# Fitting a nanobody to ApaG

How can a binder cover exposed hydrophobic side chains while satisfying the charged and polar groups between them? This is the problem posed by a site on the bacterial protein ApaG, where strands, loops and a short helix bring both kinds of chemistry together.

Target sequence: MSDITTAGIRIGATAYYLQEESDPDQPRHVFGYTIVIVNNGDEPAQLISRHWVIVDGNGAREEVQGPGVVGQTPRLKPGEAFKYQSFCPLRTTWGTMEGTYQMRRDDGSIFDVKIDRFYLRREQRVD

Starting nanobody: EVQLVESGGGLVQPGGSLTLSCAASGFTISGYLMAWYRQAPGKKRELVAGILYKGFAYYMDSVKGRFTISRDNAKNSVYLQMNSLRAEDTAVYYCAAATGNRPDDPDYWGQGTLVTVSS

Predicted structure:
Amino acid sequence: MSDITTAGIRIGATAYYLQEESDPDQPRHVFGYTIVIVNNGDEPAQLISRHWVIVDGNGAREEVQGPGVVGQTPRLKPGEAFKYQSFCPLRTTWGTMEGTYQMRRDDGSIFDVKIDRFYLRREQRVD
Amino acid sequence: EVQLVESGGGLVQPGGSLTLSCAASGFTISGYLMAWYRQAPGKKRELVAGILYKGFAYYMDSVKGRFTISRDNAKNSVYLQMNSLRAEDTAVYYCAAATGNRPDDPDYWGQGTLVTVSS
């Protein structure tokens, strides 16, 4: 998990392994992650775009850029939060994700909010 | 050409049921995360339900227990069974597909199908 604040915007990330969606023989290891975005500042902010850097356990790097998150560009008033879930398949049993969100204030100014590195790991479970 | 074509929308009474279908062409859905989104008039588009490669499904809270997403890879199609429909379910419903290496971003979107829930 990771948790960081930039310009009053808090980004928390939590990841988990989806064993039933994974196929180690391909290989394919499916990870889910939940992002929580909290505006702890005193001004509104709107999420405009995202930039992800994804590195797997072999060091293979991929960057993903695009508008919004999960088809949305949420606008957060002070004290508001936005939570979403998404998924990341890797060819390895572990990797990392990190990046930025581009945010916009009501006056049109643009700033970046950090998504601190978090790990995607297959962990053994007692089941 | 990649296409997602939704069907099955229409007018239905509260408490009724509809099944939405999404037929994919130009690619094979087996390698994609599939989802349904909706956009009501004057509101932001929102995720309704998603389904992973082997059938793991997830839902927004307001539709849990009422809606069921499914996929049929052999027919290259995704479905949304909508039961116990309410007026607030009125929206244009969109099918979406995401590659496994593009988190948080559907790569493909359908044109949408309108669902109206009213007396």
């Amino acid at each position: 998990m990771s948790d960081i604040t930039t310009a009053g915007i808090r980004i928390g990330a939590t990841a988990y392994y989806l064993q039933e969606e994974s196929d180690p023989d391909q290989p394919r290891h499916v990870f889910g992650y939940t992002i929580v975005i909290v505006n702890n500042g005193d001004e509104p902010a709107q999420l405009i775009s995202r930039h992800w850097v994804i590195v797997d356990g072999n060091g293979a790097r991929e960057e993903v850029q695009g508008p919004g998150v999960v088809g949305q560009t949420p606008r957060l008033k002070p004290g508001e939060a936005f939570k979403y879930q998404s998924f990341c398949p890797l060819r390895t049993t572990w990797g990392t994700m990190e990046g930025t969100y581009q945010m916009r204030r009501d006056d049109g100014s643009i700033f970046d909010v950090k998504i601190d590195r978090f790990y995607l790991r297959r962990e053994q479970r007692v089941d | 050409e990649v296409q997602l074509v939704e069907s099955g929308g229409g007018l239905v009474q509260p408490g009724g049921s509809l099944t939405l279908s999404c037929a994919a062409s130009g690619f094979t859905i087996s390698g994609y995360l599939m989802a349904w989104y909706r956009q009501a008039p004057g509101k932001k588009r929102e995720l309704v339900a998603g389904i992973l490669y082997k059938g793991f499904a997830y839902y927004m809270d307001s539709v849990k227990g009422r809606f069921t997403i499914s996929r049929d890879n052999a027919k290259n199609s995704v479905y949304l069974q909508m039961n116990s429909l309410r007026a607030e379910d009125t929206a244009v419903y969109y099918c979406a597909a995401a590659t496994g290496n593009r988190p948080d971003d559907p790569d493909y979107w359908g044109q949408g199908t309108l669902v109206t829930v009213s007396s």

All structures and binding outcomes here are computed predictions, not laboratory measurements. Residues are numbered sequentially along each chain, without an antibody numbering scheme. Each mutant is built from, and compared with, the best design so far.

## The binder's CDR2 and CDR3 loops

True or false: Lys54 to Ser with Asp104 to Ser changes binding very little.

Result: False; predicted binding deteriorates sharply. In CDR2, Ser54 keeps a backbone hydrogen bond to target Glu21 and removes a positive charge near target Arg28. In CDR3, position 104 trades hydrogen bonds with target Val70 and Ser86 for one with Arg50. That may be a poor exchange, though neither substitution is isolated.

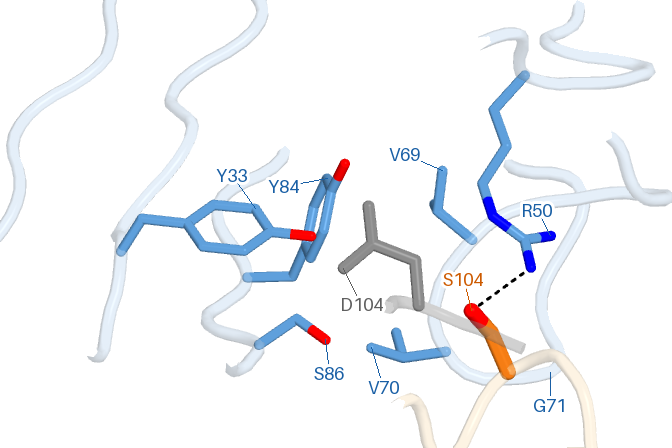
Asp104 to Ser, with the old side chain gray, the new one orange, and target residues including Arg50, Val70 and Ser86 blue. Throughout, dashed lines are the polar contacts of just the one model drawn; the text goes by what most predictions agree on, which may be fewer bonds.

If the mutant with Tyr53 to Trp and Tyr58 to His were made, would it lose grip?

Result: No, its predicted grip stays about the same. Trp53 still lies against target Arg28 and Val30 and also reaches Pro89, while His58 preserves the contact with target Phe87. Other rings apparently serve here, and neither is adopted.

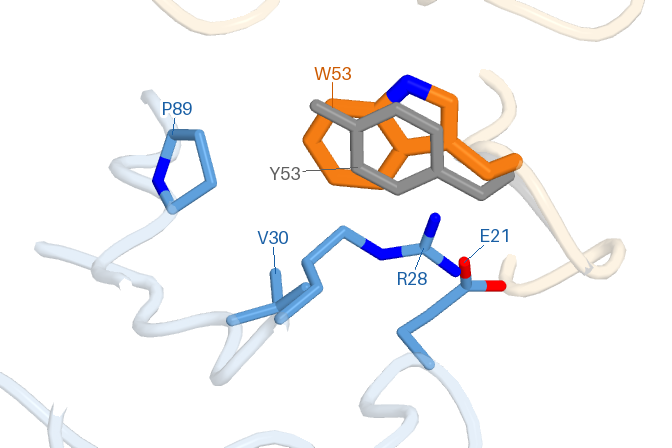
Tyr53 to Trp beside target Glu21, Arg28, Val30 and Pro89.

Assuming the mutant with Leu52 to His and Gly100 to Gln were built, would it beat the starting design?

Result: Probably not; it is expected to fall far short. Leu52 nestles against target Glu21 and Phe87, and Gly100 in CDR3 grazes target Pro89. Polar replacements may suit these spots poorly, but the mutant cannot be placed reliably, so its contacts are unknown.

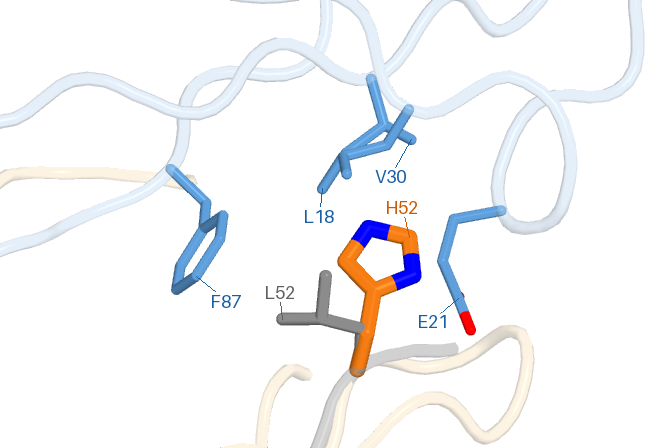
Leu52 to His, overlaid on the earlier pose, near target Leu18, Glu21, Val30 and Phe87.

Does Tyr53 to Phe bring about stronger binding?

Result: No; predicted binding roughly matches the start, which is retained. Phe53 keeps the contacts with target Glu21, Arg28 and Val30 and adds Pro89, so the tyrosine hydroxyl seems dispensable.

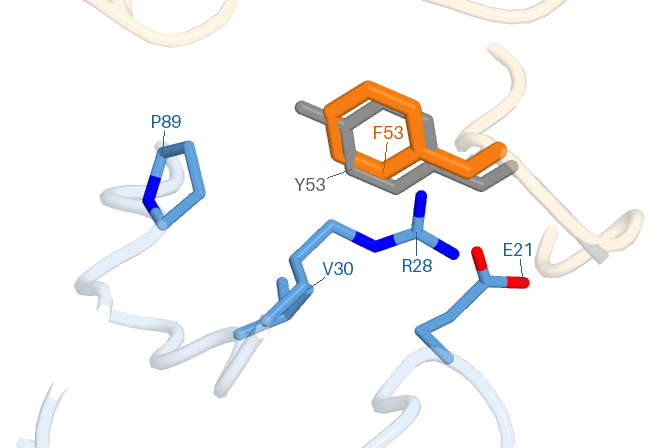
Tyr53 to Phe beside target Glu21, Arg28, Val30 and Pro89.

True or false: Phe56 to Tyr with Asp105 to Gln changes binding very little.

Result: False; predicted binding improves, and both substitutions are carried forward. In CDR2, Tyr56 meets target Glu21 as phenylalanine does. In CDR3, Gln105 replaces a salt bridge to target Arg50 with a hydrogen bond to the backbone of target Gln65, while binder Asn101 gains contact with target Ile54. A neutral amide may be easier to withdraw from water than a carboxylate, but either substitution could be responsible.

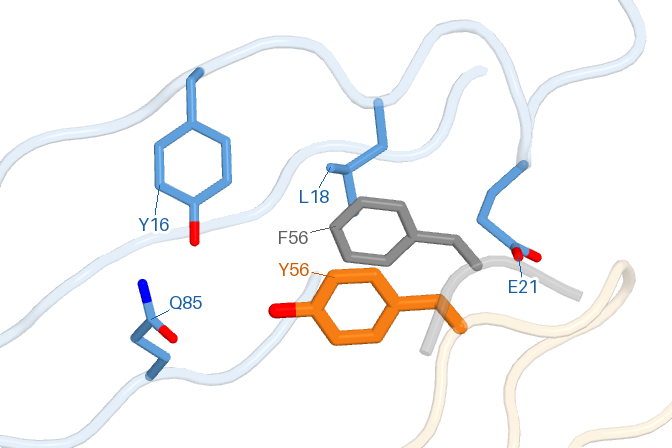
Phe56 to Tyr near target Tyr16, Leu18, Glu21 and Gln85.

## Around target Glu21 and Arg50

Would a mutant with Tyr53 to Trp and Tyr56 to Thr lose grip?

Result: Yes, its predicted grip loosens. Trp53 again reaches target Pro89, and Thr56 adds a hydrogen bond to target Glu21, so the contacts do not explain the decline. Since Trp53 is tolerated in an earlier pairing, losing the ring at 56 is the likelier cause.

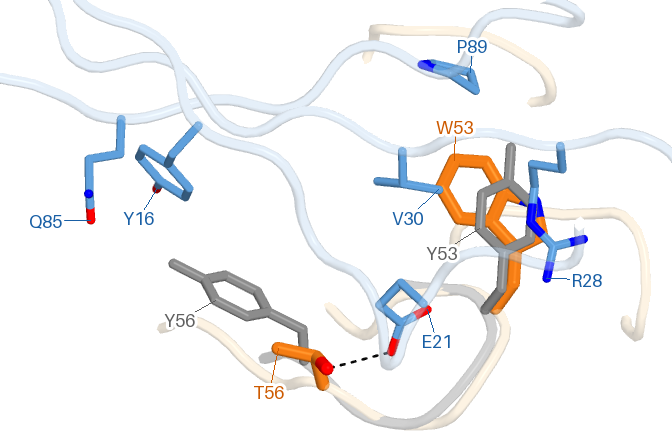
Tyr53 to Trp and Tyr56 to Thr near target Glu21, Arg28, Gln85 and Pro89.

If built, would the mutant with Leu52 to Ala and Asp104 to Ser beat the best design so far?

Result: Probably not; it is predicted to fall far short. Ala52 still touches target Glu21 and Phe87 but has less surface to bury. Asp104 now forms a salt bridge with target Arg50, which Ser104 replaces with hydrogen bonds to Arg50 and the target backbone at Val70 and Gly71. Added hydrogen bonds need not mean a better interface.

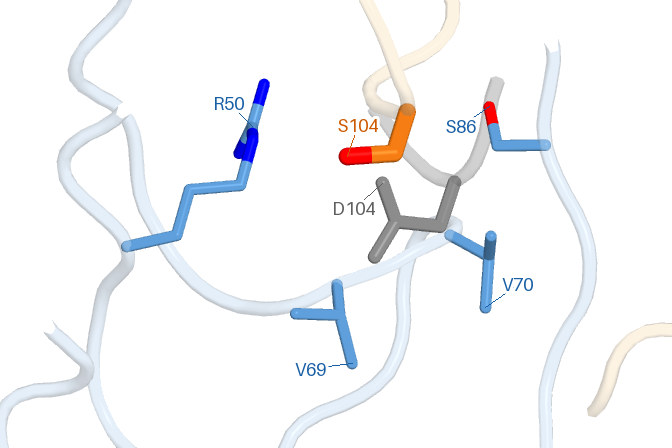
Asp104 to Ser, with the old binder overlaid on the new pose, near target Arg50, Val70 and Ser86.

Does Tyr53 to Phe with Asp104 to Ser strengthen binding?

Result: No, predicted binding weakens greatly. Phe53 preserves the ring's contacts, whereas Ser104 gives up the salt bridge to target Arg50 and only brushes Val64. Because Phe53 alone makes little difference in the starting design, the serine probably does the damage.

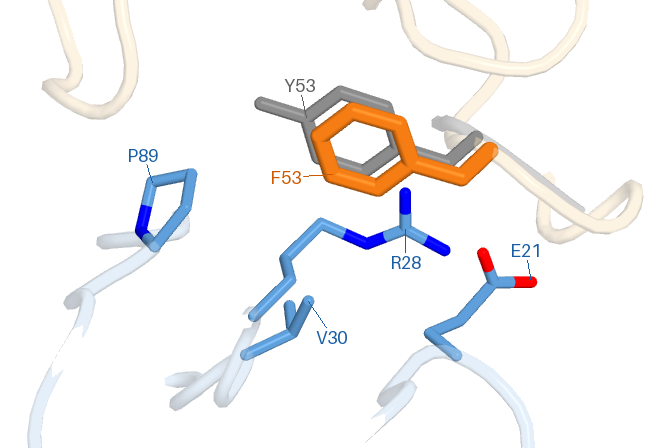
Tyr53 to Phe among target Glu21, Arg28, Val30 and Pro89.

True or false: Tyr53 to Pro changes binding very little.

Result: False; predicted binding improves, and Pro53 is kept. It loses the ring's contacts with target Arg28 and Val30 and scarcely reaches Glu21, but the nanobody shifts. Binder Tyr56 meets target Leu18, while framework residues Tyr37 and Leu47 gain hydrogen bonds to target Val70 and Gln72, respectively. Proline restricts the backbone and may shape CDR2 for a better overall fit.

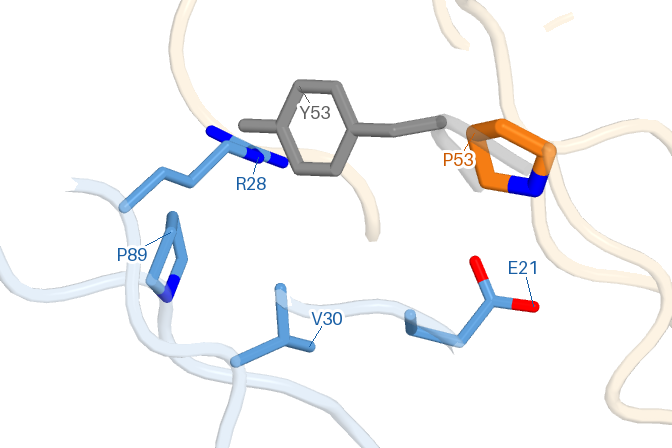
Tyr53 to Pro beside target Glu21, Arg28, Val30 and Pro89.

## Around target Leu18 and Phe87

If the mutant with Leu52 to Phe and Lys54 to Tyr were made, would it lose grip?

Result: Yes, its predicted grip loosens drastically. Both original residues rest against target Glu21, and Leu52 also against target Phe87. Rings may crowd this region, though no dependable pose emerges to check that idea.

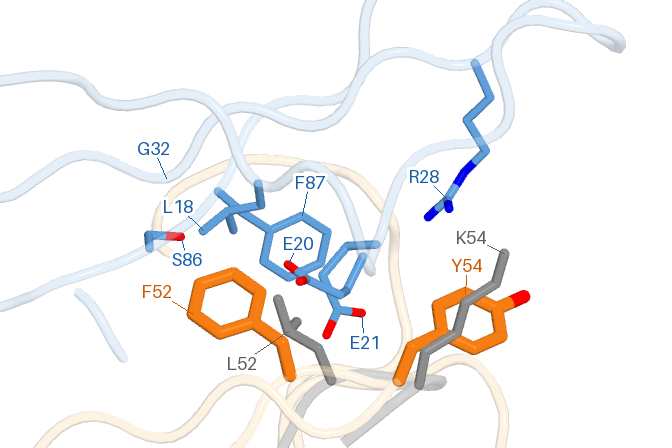
Leu52 to Phe and Lys54 to Tyr near target Leu18, Glu20, Glu21 and Phe87.

Assuming it were built, would the mutant with Leu52 to Arg and Lys54 to His beat the best design so far?

Result: Probably not; it is expected to trail far behind. Arginine might seem a natural partner for target Glu21, but it puts a long, charged side chain where leucine meets hydrophobic target Phe87. The mutant's placement is uncertain, so this explanation is tentative.

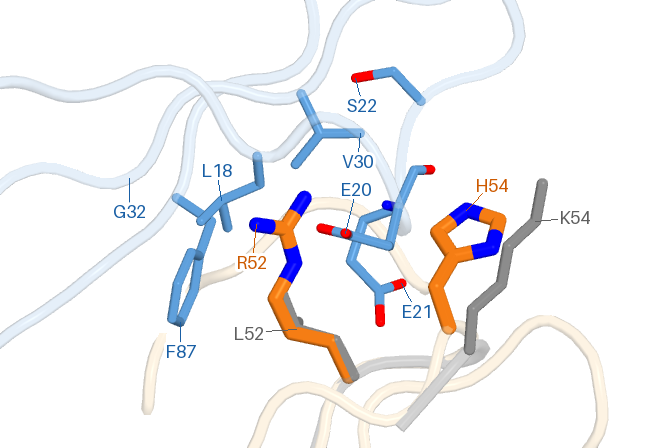
Leu52 to Arg and Lys54 to His, overlaid on the earlier pose, near target Glu20, Glu21 and Phe87.

Does Tyr56 to Arg with Asp104 to Gly bring about stronger binding?

Result: No, predicted binding weakens severely. Arg56 stays against target Leu18 and Glu21 but loses tyrosine's contact with Phe87 and hydrogen bond to Gln85. Gly104 forfeits the hydrogen bond to target Ser86. Either loop could account for the drop.

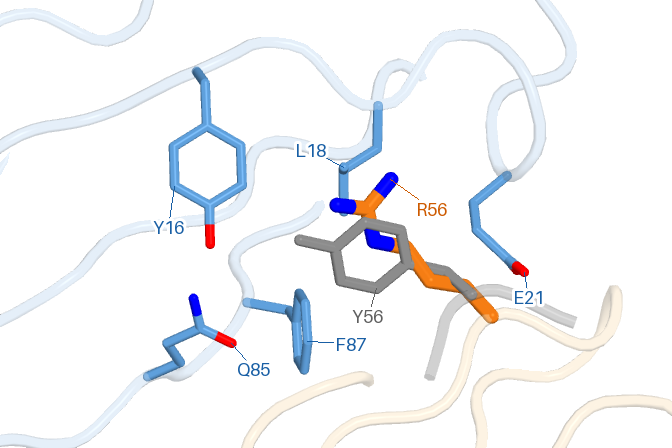
Tyr56 to Arg near target Leu18, Glu21, Gln85 and Phe87.

True or false: Tyr56 to Arg with Gln105 to Asp changes binding very little.

Result: False; predicted binding deteriorates sharply. Arg56 gains a salt bridge to target Glu20 but loses target Leu18, Gln85 and Phe87. Position 105 only skims target Arg50 either way, which suggests that the new charge pair cannot replace the ring.

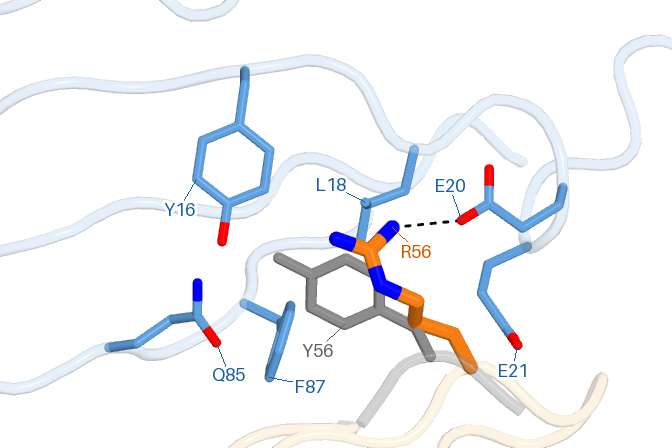
Tyr56 to Arg near target Leu18, Glu20, Glu21, Gln85 and Phe87.

## From target Ser86 to the neighboring loops and helix

Would the Asp104 to Asn mutant lose grip?

Result: No, its predicted grip is about the same, and Asp104 stays. Asparagine has a similar shape and retains the hydrogen bond to target Ser86. In this pose, size and hydrogen bonding seem to matter more than charge.

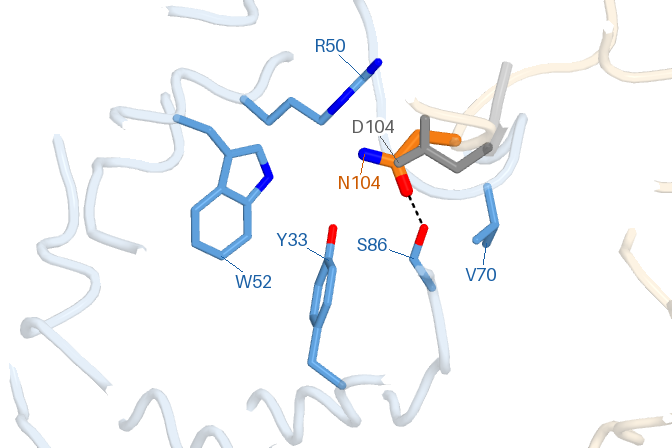
Asp104 to Asn near target Arg50, Val70 and Ser86.

Assuming the Pro53 to Val mutant were built, would it beat the best design so far?

Result: Probably not; it is predicted to fall far short. Val53 restores a backbone hydrogen bond to target Glu21, but the framework bonds to target Val70 and Gln72 disappear, and binder Leu33 leaves target Phe87. This fits the idea that proline acts through loop shape.

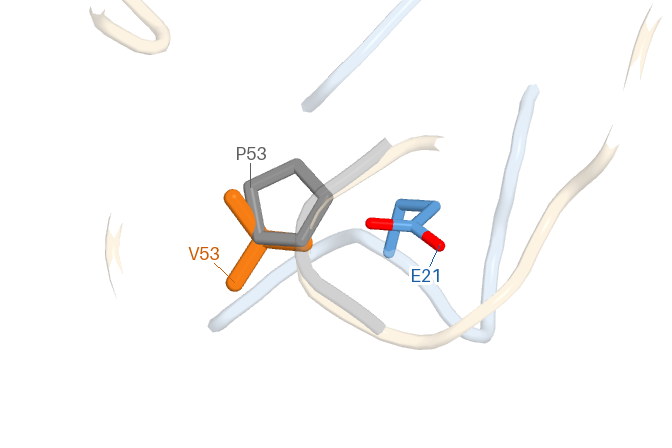
Pro53 to Val beside target Glu21.

Does Tyr59 to Trp with Gly100 to Leu bring about stronger binding?

Result: Yes, stronger binding is predicted, and both are kept. Neither original residue contacts the target steadily. Trp59 in CDR2 lightly touches target Gln85, and Leu100 brushes target Arg28, Val30, Phe87 and Pro89. Extra hydrophobic coverage may help, but these faint contacts explain little, especially as the framework hydrogen bonds to target Val70 and Gln72 are lost.

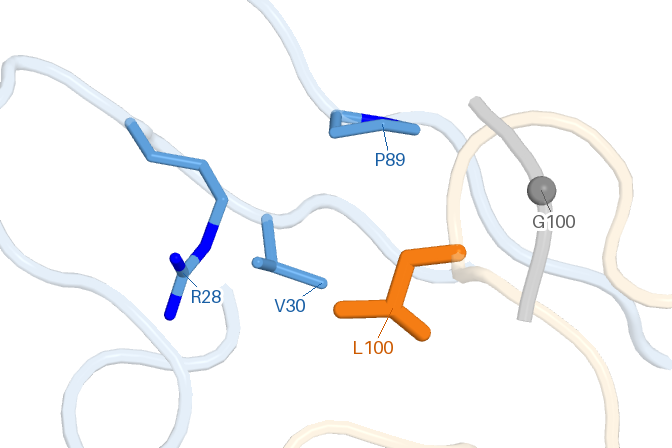
Gly100 to Leu, with the old binder overlaid on the new pose, near target Arg28, Val30 and Pro89.

True or false: Leu52 to Asp with Asp104 to Gly changes binding very little.

Result: False; predicted binding deteriorates greatly. Leu52 lies against target Glu21 and Phe87, and Asp104 now against target Val70. An aspartate at 52 could repel that glutamate, and glycine offers no side chain for packing, but there is no trustworthy pose to confirm either effect.

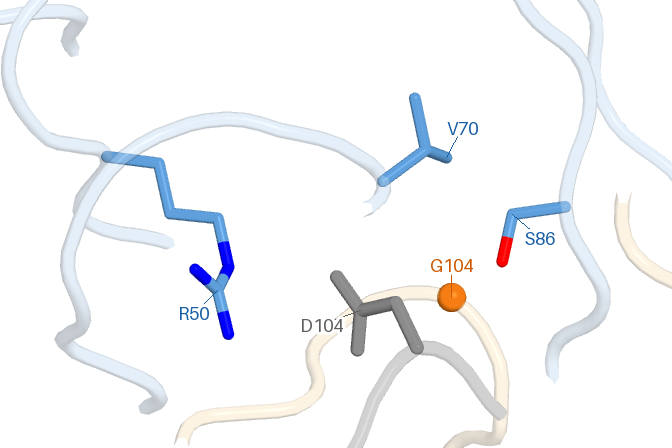
Asp104 to Gly near target Arg50, Val70 and Ser86.

## The whole interface

The best design overall carries Tyr53 to Pro, Phe56 to Tyr, Tyr59 to Trp, Gly100 to Leu and Asp105 to Gln. It is predicted to bind far better than the start, with a confidently modelled interface.

Final sequence: EVQLVESGGGLVQPGGSLTLSCAASGFTISGYLMAWYRQAPGKKRELVAGILPKGYAYWMDSVKGRFTISRDNAKNSVYLQMNSLRAEDTAVYYCAAATLNRPDQPDYWGQGTLVTVSS

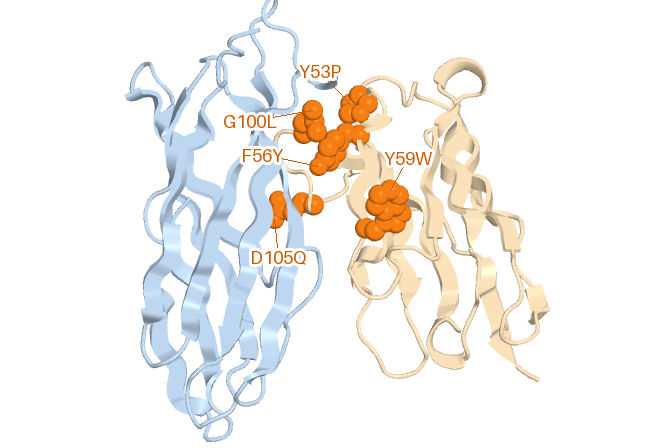
The final complex, with ApaG pale blue, the nanobody pale orange, and side chains that differ from the start as orange spheres.

What does ApaG want from a binder? The predictions favor a CDR2 whose backbone at 54 to 56 hydrogen-bonds to target Glu21, with proline at 53. They favor hydrophobic cover for target Phe87, supplied by binder Leu33, Leu52, Tyr56, Tyr58 and Pro103, and for target Val70, supplied by framework Leu47 and Met60. Position 52 appears best served by leucine, 56 by an aromatic ring, and 104 by aspartate or asparagine. Gln105, Trp59 and Leu100 have support only from paired substitutions.

The predictions argue against valine at 53. They also disfavor replacing Leu52, removing the ring at 56, or shrinking 104 to serine or glycine, although each of these is seen only alongside another substitution.